Replacing side chains on a minibinder for a STAS/SEC14 domain protein

The starting design is a 93-residue minibinder that lays its second and third helices against a STAS/SEC14 domain-containing protein from Gammaproteobacteria. All structures and binding outcomes here come from computation, not measurement.

Target sequence: MTDSAGTTTDYKISIDSNAHYIFVDVLRPMTSELGRRCAEDAVRLGERNGIKCFLVDLRGSPNIQSTLPNYQFAYHDMKELGFPKDSRSALLIDPDDRSHDFMETVFNNAGYNIRIFTDPERALAWLSS

Starting binder: MPKDFIEFLEEVAAEEAGSDDEEPVPVEFEVPGFKETYSKATLKAINRRLKDEYLPALYERILEADPDEVEEIEASLEYGLQFQRQARRRIEE

Co-folded model of the target and the binder:
């Protein structure tokens, strides 16, 4: 069973046309509340469709939270929503966007396989590797 | 740079001193006045303890902290994460 996109004014979620990954297009500055909603919807769609690879487009969506809320998100919120540790998530950011700088480290410390990319082709290659 | 983070680094480095057959690898922070070299073994030990001990303990402290303490604890989190990022790159080289 294939499920279509979930869409709100804050983000859009869809399945890749070849069913290889879930695409999350984030349309607002990133906060813990938005991140939780995105992650919950993406994980549910992935579970329904047997997909554990996520491509999250954060270009134009700077992280507006400080270090502590971001740390809390990685440890508390991700655990609470049951984000799968055997998944892969590639985060696309703008090349000059420093606002997500430490999230890769924080997520990996919490046990999640999440990496930041500025090149979509490299992100997709990593998701399929 | 927070004194408790410097003391942590010194403690781990002292504990690893007897196993230094490896060539030192430089680690630079964005903080003026701090420049150190560490063996790869010491960097791995520091990063393991940052992940498993130091950073989780800071997180537990901040949950119970008075508002006056939060800024200092958050600064220590930032330095610890910054150190991990730099050290991870050096270890993987």
């Amino acid at each position: 069973m294939t499920d279509s996109a979930g869409t709100t004014t804050d983000y859009k979620i869809s399945i890749d046309s070849n069913a290889h990954y879930i695409f999350v297009d984030v349309l607002r500055p990133m906060t813990s509340e938005l991140g939780r909603r995105c992650a919950e919807d993406a994980v549910r769609l992935g579970e329904r469709n047997g997909i554990k690879c996520f491509l999250v487009d954060l270009r134009g969506s700077p992280n507006i939270q400080s270090t502590l809320p971001n740390y809390q998100f990685a440890y508390h919120d991700m655990k609470e929503l049951g984000f799968p540790k055997d998944s892969r998530s590639a985060l696309l950011i703008d090349p000059d966007d420093r606002s997500h700088d430490f999230m890769e480290t924080v997520f990996n410390n919490a046990g999640y396989n999440i990496r930041i990319f500025t090149d979509p082709e490299r992100a997709l290659a990593w998701l399929s590797s | 740079m927070p004194k408790d983070f410097i003391e942590f680094l010194e403690e781990v480095a002292a504990e690893e001193a007897g196993s230094d057959d490896e060539e030192p690898v430089p680690v630079e922070f964005e903080v003026p006045g701090f420049k150190e070299t560490y063996s790869k073994a010491t960097l791995k030990a520091i990063n393991r303890r940052l992940k498993d001990e130091y950073l989780p303990a800071l997180y537990e402290r901040i949950l119970e902290a008075d508002p006056d303490e939060v800024e200092e604890i958050e600064a220590s989190l930032e330095y610890g994460l910054q150190f991990q990022r730099q050290a991870r790159r050096r270890i993987e080289e």

The site has two mostly helical stretches, target S66 to H76 and D101 to N109. From the binder's second helix, L55, Y59 and I62 lie against the first stretch, while K51 reaches the other. The binder's third helix spans both, with E74 hydrogen bonding at one end and Q84 at the other. Every replacement is in the binder, and each candidate is compared with the baseline, the best design so far.

The first candidate is K51R/R85Q. K51, in the second helix, rests on target N109, and R85, in the third, only grazes target D101 and T105. The pair is predicted to strengthen binding and becomes the baseline. R51 keeps the N109 contact, while Q85 lies against target D101 and F102 and hydrogen bonds to the D101 backbone. The shorter amide may fit better, though either replacement could be responsible.

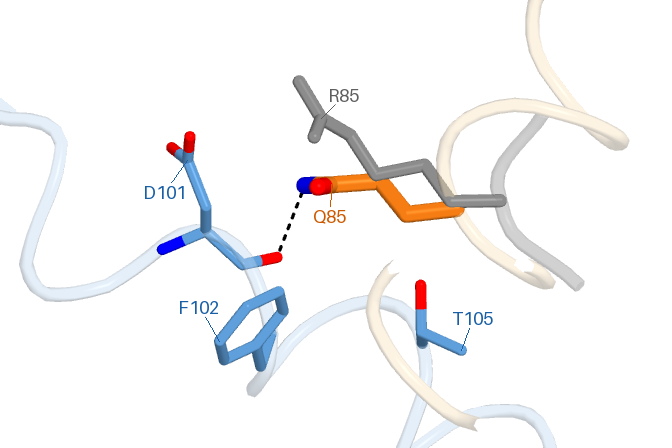
R85Q beside target D101, F102 and T105, with the old side chain gray, the new one orange and target residues blue. Throughout, dashed lines are the polar contacts of just the one model drawn; some don't hold up in repeat predictions, and the text doesn't count them.

R51N/E78Q alters the arginine on target N109 and a third-helix glutamate touching target T67 and F102. Computed binding drops sharply, so the baseline stands. The complex cannot be modelled with confidence, leaving no contacts to explain why.

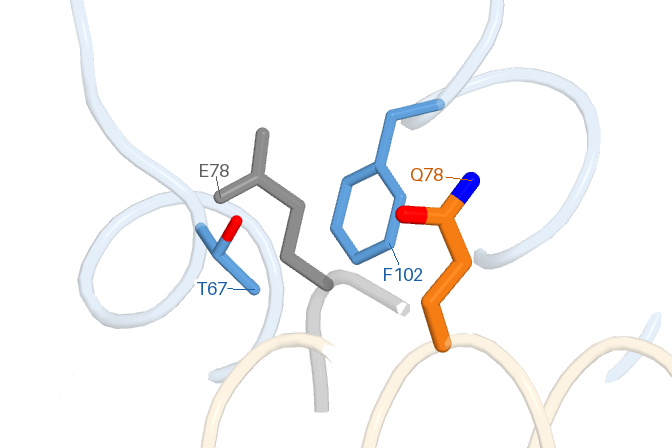
E78Q with target T67 and F102.

I62G removes a second-helix side chain that leans on target L68. Computed binding goes up, and the glycine is kept. It hardly reaches L68, but binder Y59 now meets target Y75, E78 hydrogen bonds to target T67, and L81 touches target Y71. Removing bulk may let the helices settle better against the site.

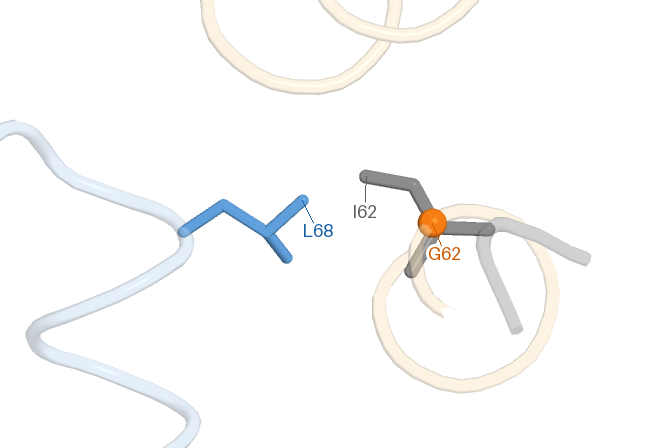
I62G with target L68.

R51F/L81F puts rings in place of R51, on target N109, and L81, which sits among target Y71, F102, T105 and V106. This is predicted to weaken binding greatly and is discarded. Both rings reach target Y75 and F81 also meets N109, but binder Y59 loses Y75 and E78 loses target T67. The added bulk may displace neighboring contacts.

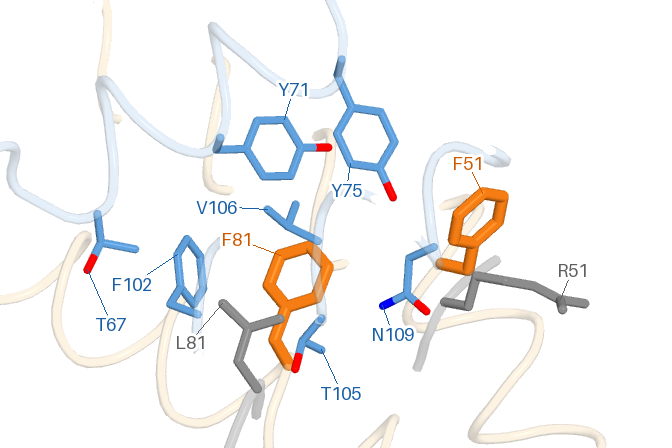
R51F/L81F with target Y71, Y75, F102, V106 and N109.

E74D/E78D shortens two third-helix acids. E74 hydrogen bonds to target S66 and the L68 backbone, and E78 bonds to target T67 and touches F102. Computed binding barely moves, and the glutamates stay. The aspartates preserve those bonds, D74 adds one to the T67 backbone, and D78 gives up F102. Hydrogen bonding may matter more here than length.

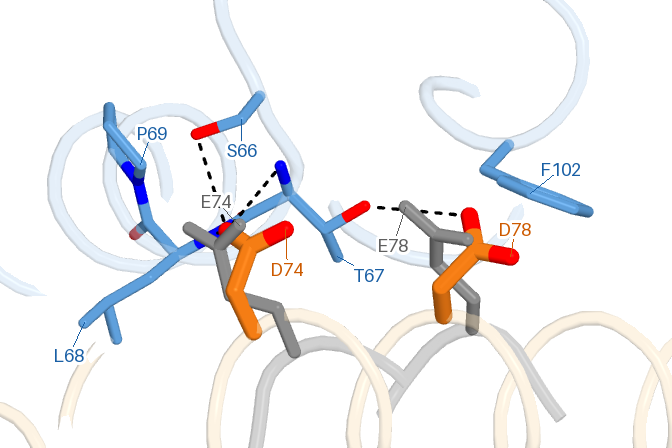
E74D/E78D with target S66, T67, L68 and F102.

In Y59F/L77M, the outgoing tyrosine touches target Y71, Q72 and Y75, and the third-helix leucine touches target T67, L68 and Y71. Predicted binding strengthens, making this the baseline. F59 contacts target L68, Y71, Q72 and H76, while M77 keeps the leucine's partners. Binder V70 gains L68 and E74 gains a bond to the T67 backbone, though L81 loses Y71. Flexible methionine may allow a closer fit, but the replacements are not separated here.

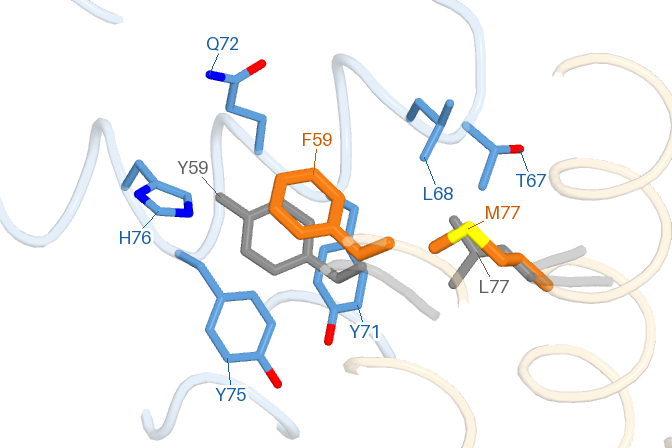
Y59F/L77M with target T67, L68, Y71, Q72, Y75 and H76.

L55Y/F59Y changes two second-helix residues that share target Y71, with F59 also touching L68, Q72 and H76. Computed binding goes down, and neither is kept. Y55 still meets only Y71, Y59 loses L68, and binder Q85 loses its bond to target D101. A tyrosine at 55 may be too large for the space.

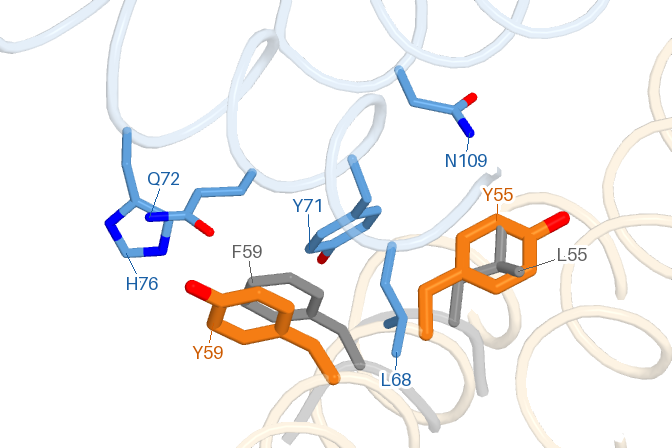
L55Y/F59Y with target L68, Y71, Q72 and H76.

E78Q, now alone, neutralizes the acid that hydrogen bonds to target T67. Predicted binding holds steady, as does the baseline. Q78 retains the bond and touches target F102, so the charge seems dispensable. This points toward R51N as the trouble in R51N/E78Q, although the baseline has since changed.

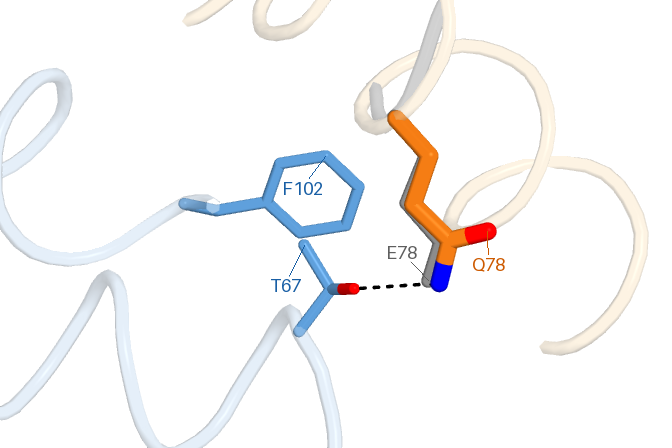
E78Q with target T67 and F102.

E78L/L81Y replaces that same partner of target T67 and the leucine on target F102 and V106. Computed binding is about level, and the pair is not adopted. L78 trades the hydrogen bond for contact with F102, Y81 adds T67, and binder L55 loses target Y71. Gains and losses may cancel.

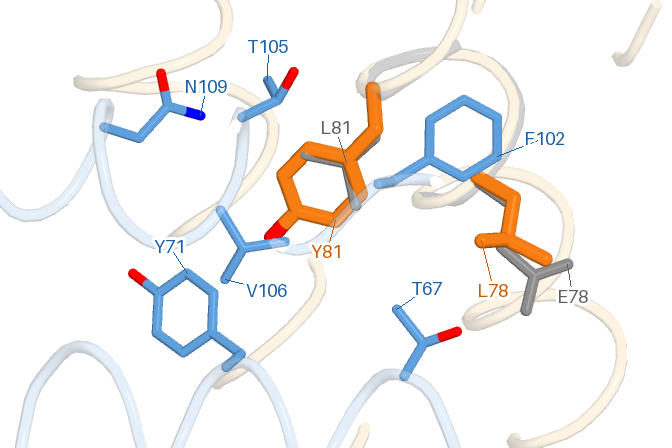
E78L/L81Y with target T67, Y71, F102 and V106.

F59Y/E74W changes the ring on target L68, Y71, Q72 and H76, and the acid that bonds to target S66 and the backbone of T67 and L68. Computed binding falls steeply, and the candidate is dropped. W74 touches the same residues without any of those bonds, and Y59 loses H76. Backbone amides at the start of a helix lack partners within it, and a carboxylate can accept their hydrogen bonds where tryptophan cannot, which probably explains the loss.

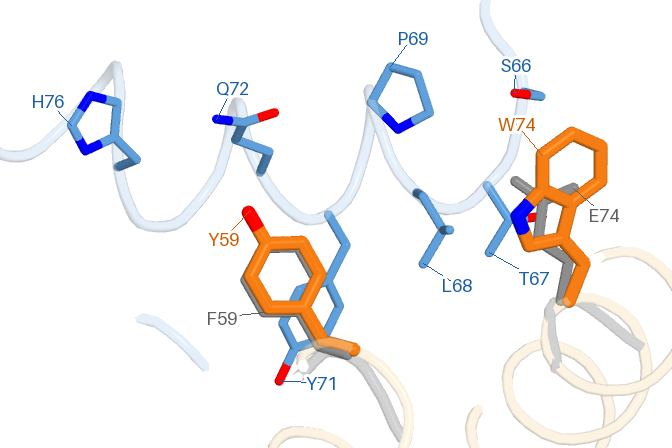
F59Y/E74W with target S66, T67, L68, Y71, Q72 and H76.

M77L/Q82K restores leucine against target T67, L68 and Y71 and replaces a third-helix glutamine that has no consistent target contact in the baseline. It is predicted to weaken binding and is set aside. L77 keeps methionine's partners and K82 reaches target F102, but binder V70 loses L68 and E74 loses its bond to the T67 backbone. Both contacts arrived with Y59F/L77M, suggesting that methionine supports them, though the lysine may also contribute.

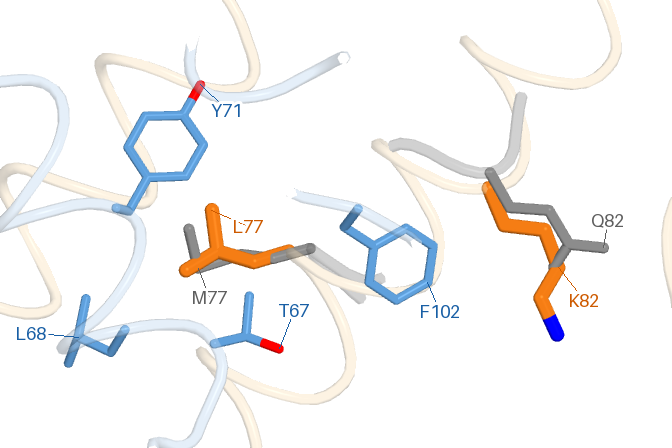
M77L/Q82K with target T67, L68, Y71 and F102.

F59Y alone returns a hydroxyl to the ring against target L68, Y71, Q72 and H76. Computed binding is essentially unchanged, and F59 stays. Y59 loses only H76. Since either ring serves, L77M probably drove the gain from Y59F/L77M, while L55Y and E74W probably caused the losses when paired with F59Y.

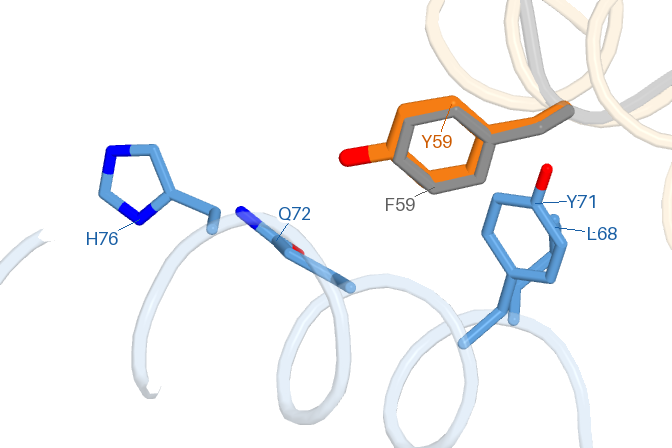
F59Y with target L68, Y71, Q72 and H76.

Q82E puts an acid in place of the glutamine that has no regular target partner. The prediction shows no real difference in binding, so the baseline remains. E82 touches target F102, while binder Q85 loses its bond to target D101, which may therefore be dispensable.

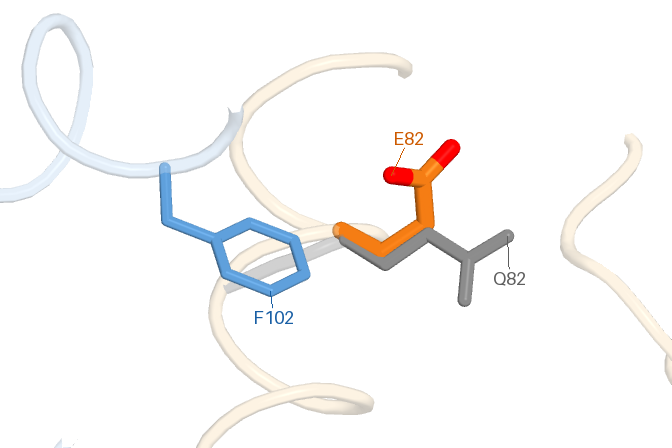
Q82E with target F102.

G62V/Q85K replaces the glycine that skims target L68 and the glutamine bonded to the target D101 backbone. Predicted binding weakens markedly, and both are rejected. V62 presses on L68 and K85 forms a salt bridge with D101, yet binder V70 loses L68 and E74 loses target T67. Renewed crowding at 62 would fit the gain from I62G, although the lysine's share is unknown.

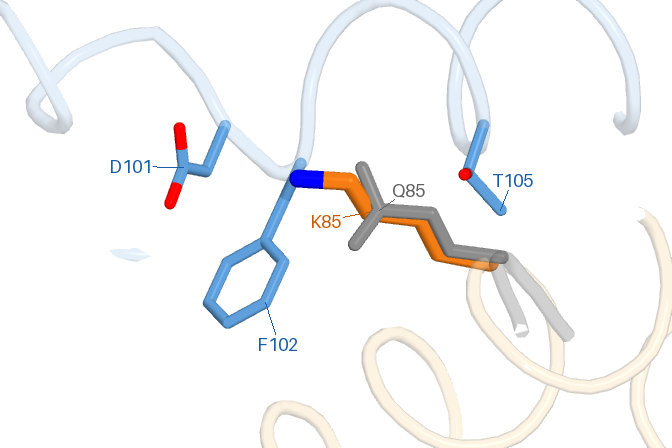
Q85K with target D101, F102 and T105.

L81F by itself enlarges the residue on target F102 and V106. Computed binding stays about the same, and leucine is retained. F81 adds target Y71 and T105, while binder L55 loses Y71. The ring seems tolerated, making R51F the likelier cause of the loss with R51F/L81F, albeit on an earlier baseline.

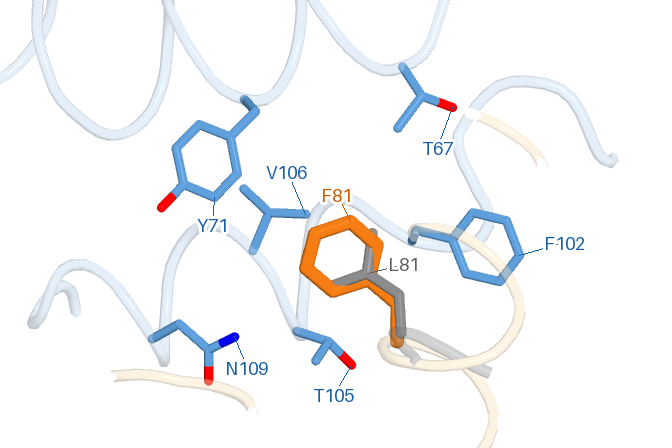
L81F with target Y71, F102, T105 and V106.

G62L/Q84S adds bulk beside target L68 and shortens the third-helix glutamine that rests on target T105 and bonds to N109. Computed binding goes far down, leaving the baseline in place. No reliable model of the complex emerges, so crowding at 62 and a serine too short to reach N109 are only guesses.

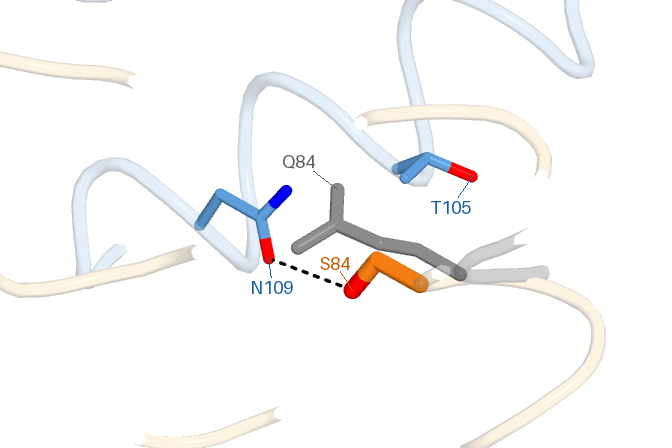
Q84S with target T105 and N109.

V70D/E78F changes the third-helix valine on target L68 and the acid bonded to target T67. The pair is predicted to weaken binding severely and is not kept. D70 has no lasting target contact, F78 meets target F102 instead of T67, and binder E74 loses its bond to target S66. Because 78 has tolerated varied side chains, charge beside the hydrophobic L68 is the likelier problem, though neither replacement is isolated.

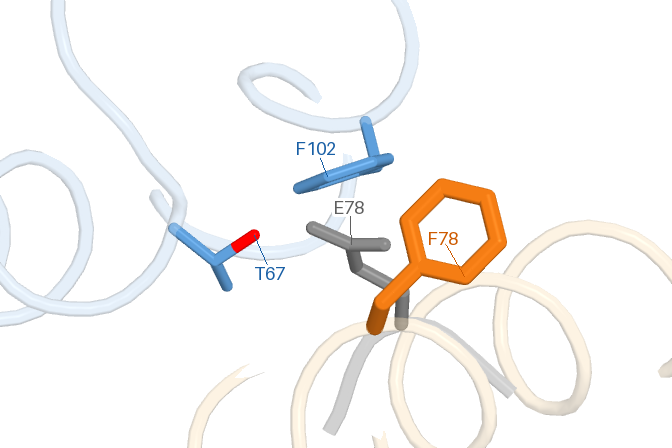
E78F with target T67 and F102.

The best design overall carries K51R/Y59F/I62G/L77M/R85Q. It is predicted to bind far more strongly than the start, with a confidently modelled interface in which binder R88 also hydrogen bonds to target T105.

Final binder: MPKDFIEFLEEVAAEEAGSDDEEPVPVEFEVPGFKETYSKATLKAINRRLRDEYLPALFERGLEADPDEVEEIEASMEYGLQFQQQARRRIEE

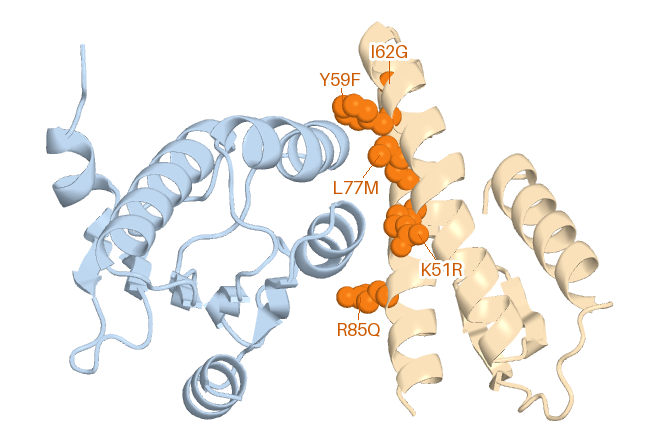
The final complex, with the target pale blue, the binder pale orange and side chains that differ from the start as orange spheres.

For this target, the predictions favor an acid at binder 74, glutamate or aspartate, bonding to target S66 and the backbone just beyond it. Around target L68 and Y71 they favor hydrophobic binder residues: leucine at 55, phenylalanine or tyrosine at 59, valine at 70 and methionine at 77, with glycine leaving room at 62. Binder 81 can cover target F102 and V106 with leucine or an aromatic ring. Near target D101, T105 and N109, the favored design uses the long polar side chains of R51, Q84, Q85 and R88, while binder 78 and 82 accept some variation.

The predictions argue against tryptophan at binder 74 and tyrosine at 55. More tentatively, since they come from paired replacements, they disfavor valine or leucine at 62, aspartate at 70, and asparagine or phenylalanine at 51.